Scientist: The target is a DUF2141 domain-containing protein from a Saprospiraceae bacterium, and the binder is a nanobody.

The target sequence, possibly one domain of the protein, is: MKHLLTTIAIFISLVSFAQTNSLTVTVTNFKNNQGKVMVGIYNGANTFMKKTIYSKVGDIKANTAKVVFENIPDGEFAISLYHDENNNGKLDTGWFGIPKEGYGCSNDAKGNMGPPKYEDAKFQLTDNKSMVIKLN

The starting design is: QVQLQESGGGLVQAGGSLRLSCAASGTPDENLLDGWYRQAPGKQREWVAGIYTDGSADYADFVKGRFTISRDNAKNTVFLQMNSLKPEDTAVYYCNRAYPFQIGRPGPWGKGTQVTVSS

Predicted structure:
Amino acid sequence: MKHLLTTIAIFISLVSFAQTNSLTVTVTNFKNNQGKVMVGIYNGANTFMKKTIYSKVGDIKANTAKVVFENIPDGEFAISLYHDENNNGKLDTGWFGIPKEGYGCSNDAKGNMGPPKYEDAKFQLTDNKSMVIKLN
Amino acid sequence: QVQLQESGGGLVQAGGSLRLSCAASGTPDENLLDGWYRQAPGKQREWVAGIYTDGSADYADFVKGRFTISRDNAKNTVFLQMNSLKPEDTAVYYCNRAYPFQIGRPGPWGKGTQVTVSS
């Protein structure tokens, strides 16, 4: 009786302690407070900037935005974000696909004559994390 | 290919109301931003209102308090309730679907619906 109940309690406790993390992203260097910031979290090179695993739209105040993601499991991720200044839901680009709007990635990842690579933007999330991403 | 079809335009007297609809074909994607735009003769197309999948909405200053954007996710349809209409609201109204987190994916436009507000 006692050993069976103890075994069940231990099993329930193990399930109850699956770790999740919060990820706080502070975005800086907005040129104005118009529109929104589009913050995407990606978990692989094949999906980077094509299919998020998590996403949020952030409000801009005093040329800064703060976006908090809760309940994120341990893992490898990359962040790509942009200032949607004109409310069209797009990263507007100009000549040769160069972004016209503010853009940023985790690890300050930048592309060379193309978009940034997941391998340069990736980071490990194993605990609660705060990061600052400065728009270019 | 997602297709958008606007309806609900027409002729209305100043002070009146109209409700525009934008029906989208196919299965909805995640993380959408649907918007209403308008273009009056001789003017550039301008943003009117937008709504995200979660129902959060934004408005251009010139329509705040008069227009309400809404979404029925089950019907894959976006609405624009237009109250207290003015002659300056006369335009072709277009809906657009954007994919904010699928970088480079083009979003479709509707063909537009005419709204005419008489004095």
């Amino acid at each position: 009786m006692k050993h069976l109940l103890t075994t069940i309690a231990i099993f329930i406790s193990l399930v109850s302690f699956a770790q999740t993390n919060s990820l706080t992203v502070t975005v800086t260097n907005f040129k104005n407070n118009q529109g929104k910031v589009m913050v995407g979290i990606y978990n692989g090179a094949n999906t980077f900037m094509k299919k998020t695993i998590y996403s949020k739209v952030g409000d801009i105040k005093a040329n800064t935005a703060k976006v908090v993601f809760e309940n994120i499991p341990d893992g490898e991720f990359a962040i790509s974000l942009y200032h949607d200044e004109n409310n069209n839901g797009k990263l507007d680009t100009g000549w040769f696909g160069i972004p016209k709007e503010g853009y940023g990635c985790s690890n300050d990842a930048k592309g060379n004559m193309g978009p940034p690579k997941y391998e340069d933007a990736k980071f490990q999330l194993t605990d609660n994390k705060s990061m600052v991403i400065k728009l270019n | 290919q997602v297709q958008l079809q606007e309806s609900g335009g027409g002729l209305v007297q100043a002070g009146g109301s109209l409700r525009l609809s934008c029906a989208a074909s196919g299965t909805p994607d995640e993380n959408l931003l649907d918007g209403w735009y308008r273009q009056a003769p001789g003017k550039q197309r301008e943003w009117v209102a937008g709504i995200y999948t979660d129902g959060s909405a934004d408005y251009a200053d010139f329509v705040k308090g008069r227009f309400t954007i809404s979404r029925d996710n089950a019907k894959n349809t976006v609405f624009l309730q237009m109250n207290s209409l003015k002659p300056e609201d006369t335009a072709v109204y277009y809906c657009n679907r954007a994919y904010p987190f699928q970088i480079g994916r083009p979003g479709p436009w509707g063909k537009g619906t005419q709204v005419t507000v008489s004095s």

With each chain numbered sequentially rather than by an antibody scheme, how does this design sit?

Colleague: Every structure and outcome here is computed, and none comes from a binding measurement. In the binder's CDR3, Phe101 lies against the target's Met38, Val39, Gly40, Thr52, Ser55 and Val57, mostly strand residues, and its backbone hydrogen bonds to target Tyr42. Binder Pro100 rests on target Met38 and Gly89, with a backbone hydrogen bond to Tyr82. Binder Ala98 also meets that glycine, while binder Ile103 touches target Met49 and Tyr82 and pairs backbones with Met49.

Outside CDR3, binder Asn31 hydrogen bonds to target Ser55, binder Tyr52 covers target Met38 and Val57, and binder Asp58 forms a salt bridge with target Lys36. The framework's Trp47 leans on target Asn87.

Scientist: The first trial swaps a CDR3 residue, Pro100Leu. Is that a gain or a loss for binding, in your view?

Colleague: A large predicted loss. Proline fits against target Met38 and Gly89 while its backbone bonds to Tyr82, but with leucine the binder cannot be placed reliably. The proline ring probably holds the loop in the shape those contacts need.

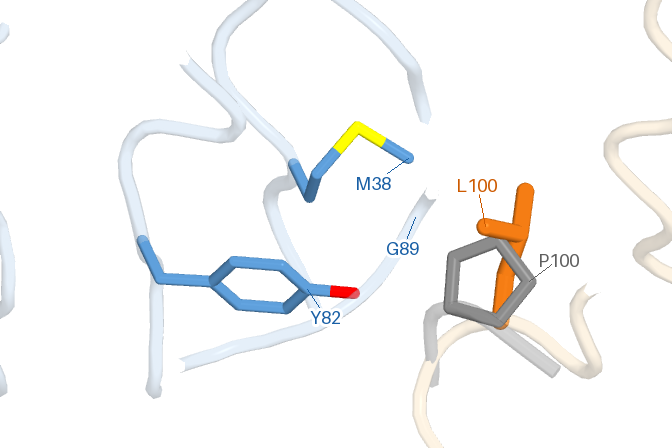
Pro100Leu near target Met38, Tyr82 and Gly89, with the old side chain gray, the new one orange and target residues blue. These views use one predicted model apiece and draw its polar contacts as dashes; the text follows the consensus of the predictions, so the two can differ.

Scientist: Does Leu33Asn, in CDR1, weaken or strengthen binding?

Colleague: It weakens predicted binding greatly. Leucine only grazes target Asp84, Asn87, Asn88 and Gly89, yet asparagine leaves the binding arrangement uncertain. Such light contacts hardly explain the drop, though a bulky side chain here may support the binder's own loops.

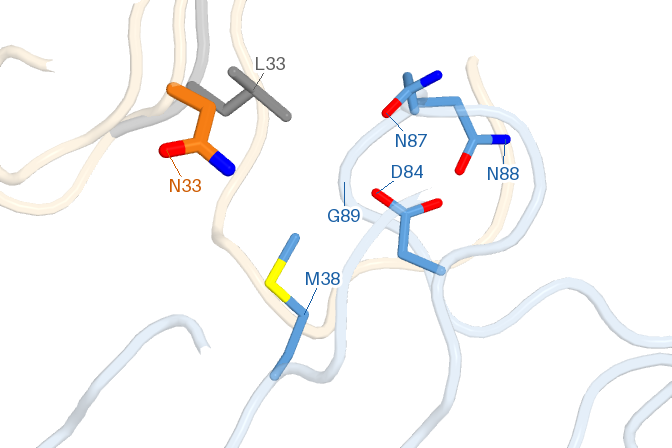
Leu33Asn laid onto the earlier design's pose, with target Met38, Asp84, Asn87, Asn88 and Gly89.

Scientist: Which direction does binding move with Gln102Asp, in CDR3?

Colleague: Upward, in the prediction, so this becomes the running best. Glutamine merely brushes target Met49 and Lys50, whereas aspartate settles against Lys50. A negative charge plausibly suits that lysine, although no salt bridge is modelled.

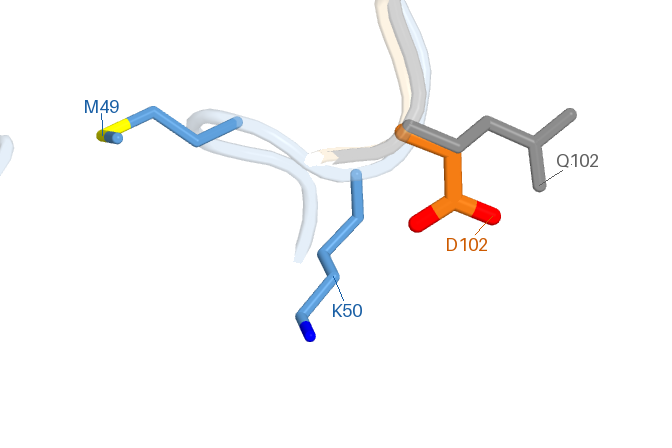
Gln102Asp beside target Met49 and Lys50.

Scientist: Relative to that running best, is the Phe101Gln variant a tighter or a looser binder?

Colleague: Far looser, as modelled. Phenylalanine spreads over target Met38, Val39, Gly40, Thr52 and Ser55, and with glutamine no convincing complex emerges. Since Gly40 has no side chain, the strand likely offers room for a flat, hydrophobic ring that a flexible amide fills poorly.

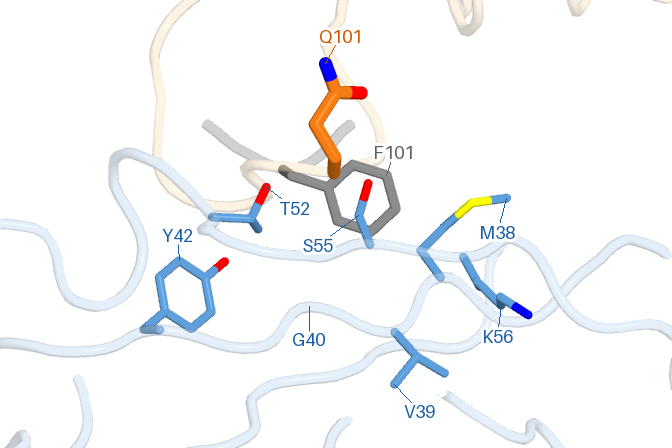
Phe101Gln among target Met38, Val39, Gly40, Tyr42, Thr52 and Ser55.

Scientist: Is Leu33Tyr a gain or a loss?

Colleague: Seemingly neither; the prediction is a wash. Where leucine skims the target loop, tyrosine hydrogen bonds to the backbone of its Asn87 and lies against Asn88 and Gly89. The added contacts bring no clear benefit in this design, so leucine stays.

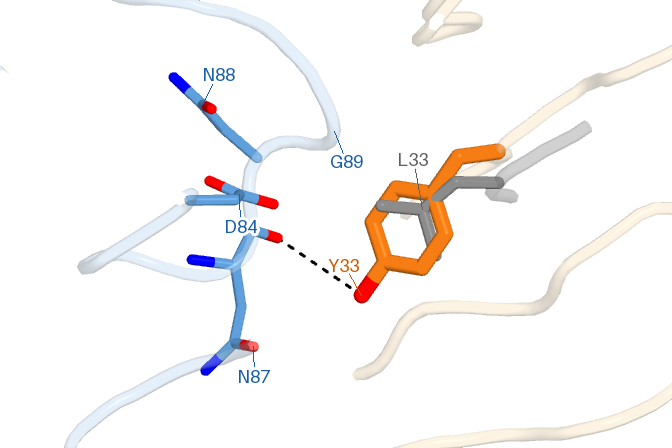
Leu33Tyr beside target Asp84, Asn87, Asn88 and Gly89.

Scientist: Does Tyr99Trp, in CDR3, weaken or strengthen binding?

Colleague: It sharply weakens computed binding. Tyrosine scarcely reaches target Gly89, but tryptophan leaves the binder without a dependable placement. The target contacts do not explain this. Perhaps the larger ring disturbs the shape of CDR3.

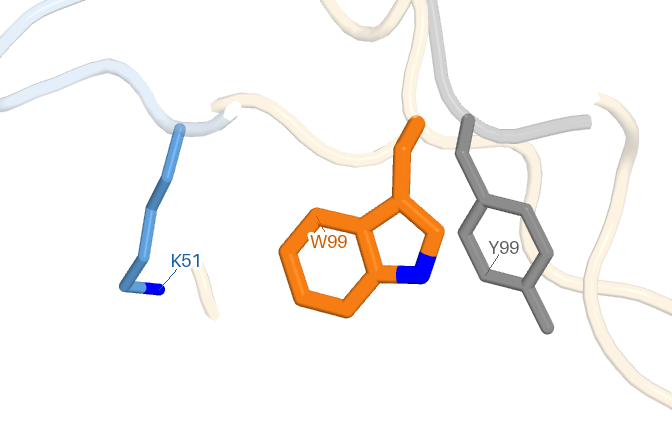
Tyr99Trp shown with target Lys51.

Scientist: Which way does binding move with Asp58Trp, in CDR2?

Colleague: Nowhere; predicted binding stays about flat. The salt bridge to target Lys36 gives way to packing on Lys36 and Val57 and a hydrogen bond to target Asp59. Binder Tyr52 leaves target Met38 and bonds to Ser55, while binder Phe101 gains a backbone bond with target Lys50. These changes apparently cancel, and aspartate is kept.

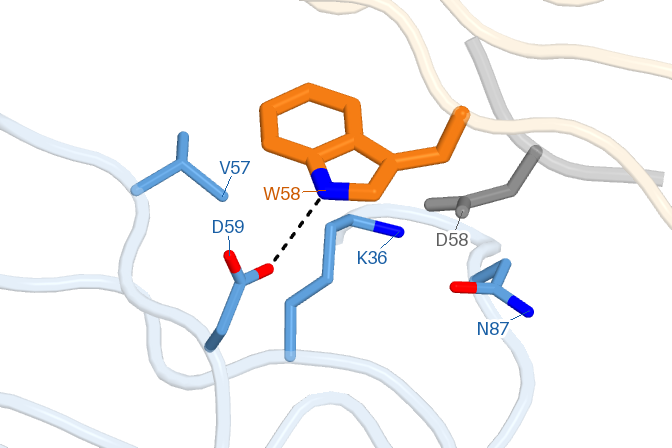
Asp58Trp near target Lys36, Val57, Asp59 and Asn87.

Scientist: Is the Asp102Leu variant tighter or looser than the running best?

Colleague: Much looser, by prediction. Aspartate sits against target Lys50, and leucine yields no trustworthy pose. With glutamine falling between them, the position seems to prefer a polar side chain, ideally an acidic one, next to the lysine.

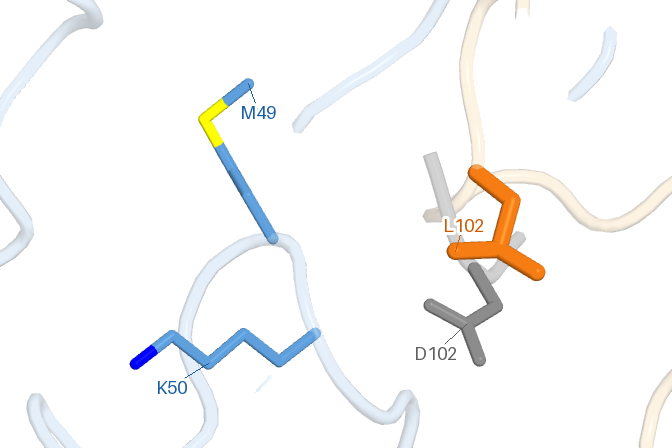
Asp102Leu beside target Met49 and Lys50.

Scientist: Would you call Ile103Val, in CDR3, a gain or a loss?

Colleague: Neither, as computed, so isoleucine remains. Valine keeps the backbone hydrogen bond with target Met49 and the packing against Met49 and Leu91, but being one carbon shorter it gives up Tyr82. That particular contact looks dispensable.

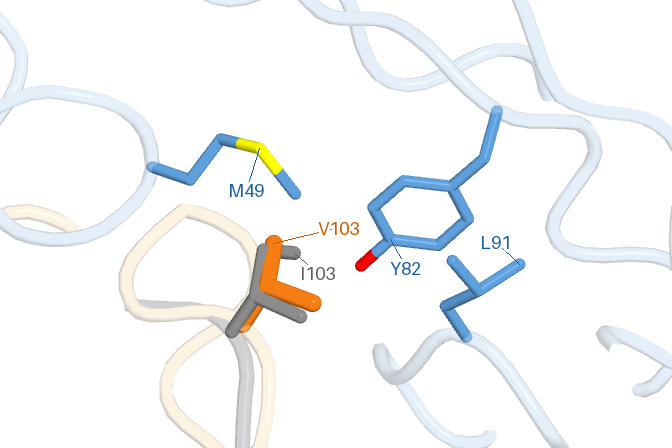
Ile103Val among target Met49, Tyr82 and Leu91.

Scientist: Does Tyr52Asp, in CDR2, weaken or strengthen binding?

Colleague: It weakens predicted binding. Tyrosine covers target Met38 and Val57, whereas aspartate makes no lasting contact. A short, charged side chain is presumably a poor match for those two hydrophobic strand residues.

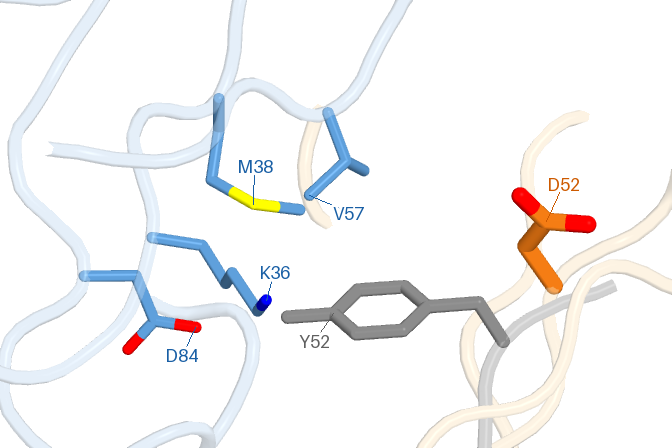
Tyr52Asp near target Lys36, Met38, Val57 and Asp84.

Scientist: Which direction does binding take with Asn31Asp, in CDR1?

Colleague: It is expected to stay level. Asparagine hydrogen bonds to target Thr52 and Ser55 in the running best, and the similarly shaped aspartate retains the bond to Ser55. Either seems acceptable beside these hydroxyl-bearing residues, and asparagine stays.

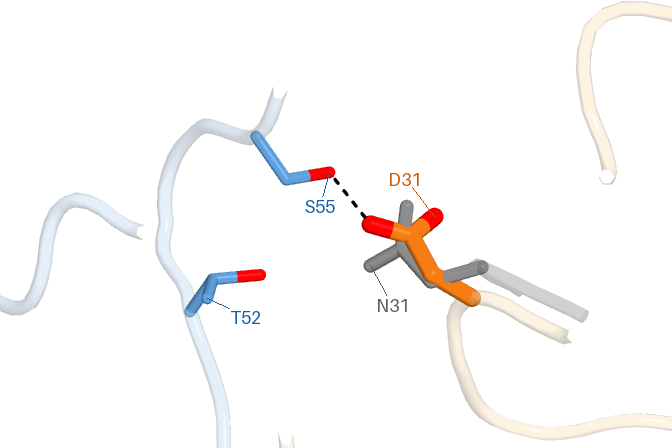
Asn31Asp beside target Thr52 and Ser55.

Scientist: Against the running best, is Ile103Pro tighter or looser?

Colleague: Far looser in the prediction, with no settled placement. Isoleucine pairs backbones with target Met49 and nestles against Met49, Tyr82 and Leu91. Proline has no backbone amide hydrogen and restricts the chain's geometry, so it probably disrupts the pairing that valine preserves.

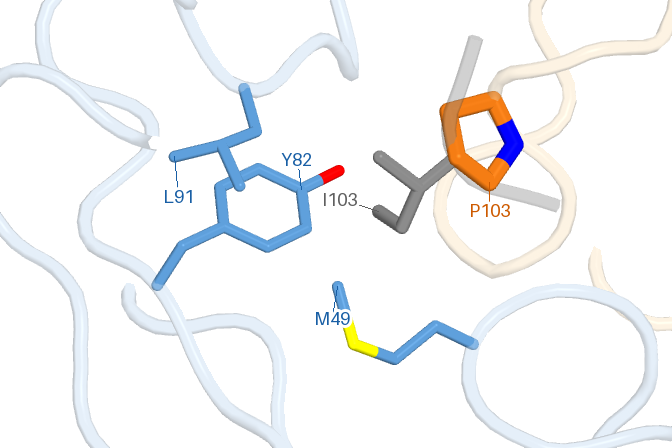
Ile103Pro among target Met49, Tyr82 and Leu91.

Scientist: Is Ala98Gly, in CDR3, a gain or a loss?

Colleague: A large computed loss. Alanine's methyl group rests on target Gly89, and glycine has no stable contact to replace that. Removing the methyl may both leave a gap and make the loop too flexible.

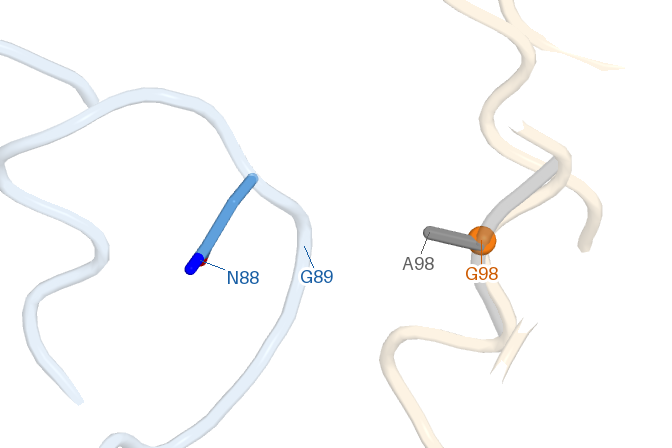
Ala98Gly beside target Asn88 and Gly89.

Scientist: Does Thr53Pro, in CDR2, weaken or strengthen binding?

Colleague: It strengthens modelled binding and joins Asp102 in the running best. Threonine has no consistent contact, but proline lies against target Val57. The neighbouring binder Tyr52 also gains packing on target Lys36 and a hydrogen bond to Asn87. Proline may be both covering hydrophobic surface and steadying CDR2.

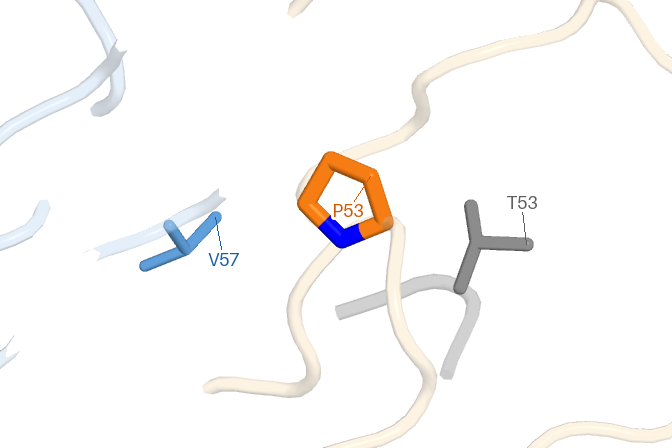
Thr53Pro beside target Val57.

Scientist: With Pro53 in place, which direction does binding move with Leu33Tyr?

Colleague: Upward, as predicted, and the swap is carried forward. Leucine's glancing contacts become a hydrogen bond to the backbone of target Asn87 and packing along Asn87, Asn88 and Gly89. Binder Trp47 now bonds to that residue's backbone too, binder Tyr52 bonds to target Asp84, and binder Asp54 meets target Val57. Only Pro53 distinguishes this from the earlier, neutral trial of the swap, which suggests that the two loops cooperate.

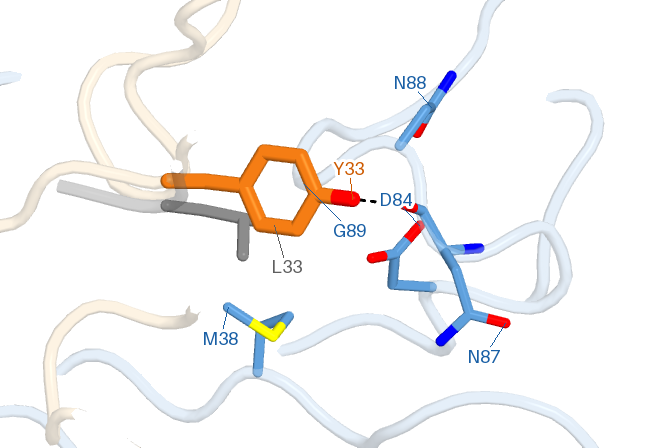
Leu33Tyr with target Met38, Asp84, Asn87, Asn88 and Gly89.

Scientist: Is the Ala98His variant tighter or looser than this running best?

Colleague: It is predicted to be much looser. Histidine touches target Lys90 instead of Gly89. Binder Pro100 also loses target Gly89, and binder Asn31 loses its bonds to target Thr52 and Ser55, although binder Phe101 gains a backbone bond with target Lys50. Taken with the glycine result, this suggests a space sized for a methyl group.

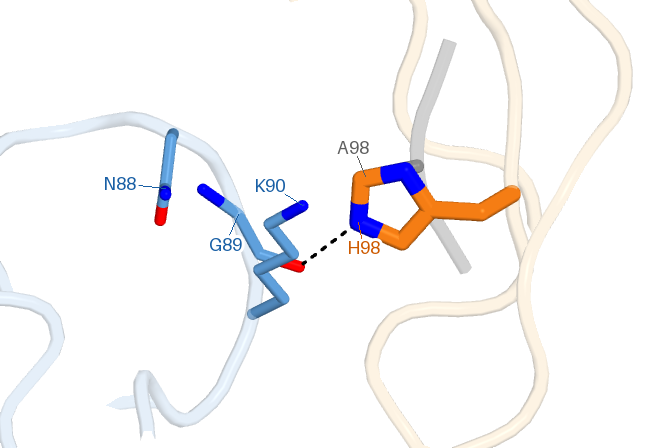
Ala98His near target Asn88, Gly89 and Lys90.

Scientist: Is Asp58Gly a gain or a loss?

Colleague: A large predicted loss. In the running best, aspartate lies against target Lys36 and hydrogen bonds to Asn87. Glycine only skims target Asn86 and Asn87, and the binder shifts. Its Tyr33 and Trp47 pick up contacts with target Asn88, and its Tyr52 packs against target Asn87, but its Asn31 and Trp47 lose their hydrogen bonds to the target. Since tryptophan is tolerated in an earlier design, reaching Lys36 may matter more than carrying a charge.

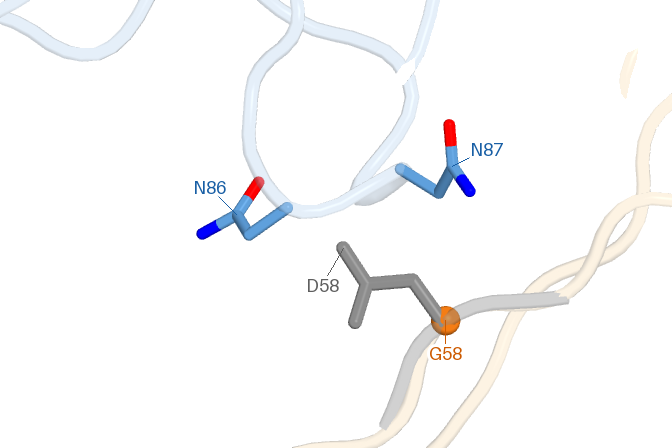
Asp58Gly with the old binder laid onto the new pose, beside target Asn86 and Asn87.

Scientist: Which design is best overall?

Colleague: The one carrying Gln102Asp, Thr53Pro and Leu33Tyr. It is predicted to bind far better than the start, with a confidently modelled interface.

Its sequence is: QVQLQESGGGLVQAGGSLRLSCAASGTPDENLYDGWYRQAPGKQREWVAGIYPDGSADYADFVKGRFTISRDNAKNTVFLQMNSLKPEDTAVYYCNRAYPFDIGRPGPWGKGTQVTVSS

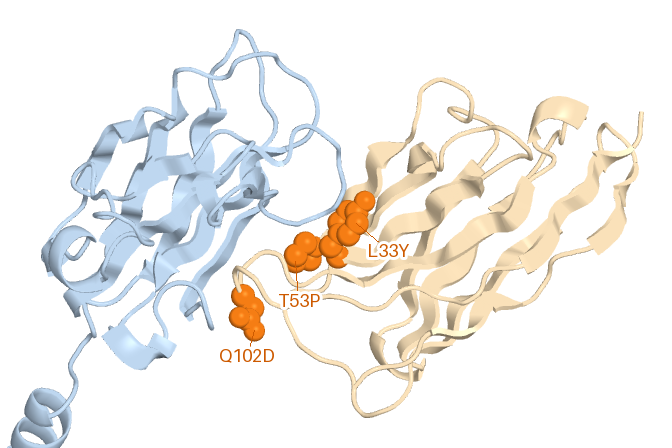
The whole final complex, with the target pale blue, the binder pale orange and side chains that differ from the start as orange spheres.

Scientist: What does this target want from a binder?

Colleague: The predictions favor a closely fitted CDR3. That means a small alanine at 98 against target Gly89, proline at 100, and a hydrophobic ring at 101 over the target strand from Met38 to Gly40. They also favor aspartate at 102 beside target Lys50, and isoleucine or valine at 103, with its backbone free to pair with target Met49.

Around that core, they favor binder Tyr52 and Pro53 over the target's Met38 and Val57 patch and, with Pro53 present, binder Tyr33 along the target's Asn87 loop. Binder position 58 appears to need a side chain that reaches target Lys36, while position 31 accepts asparagine or aspartate.

They argue against putting small polar residues at binder positions 33 or 52, glutamine at 101, leucine at 100 or 102, glycine at 58 or 98, histidine at 98, tryptophan at 99, or proline at 103. Even a residue that hardly touches the target, such as binder Tyr99, is not necessarily free to change.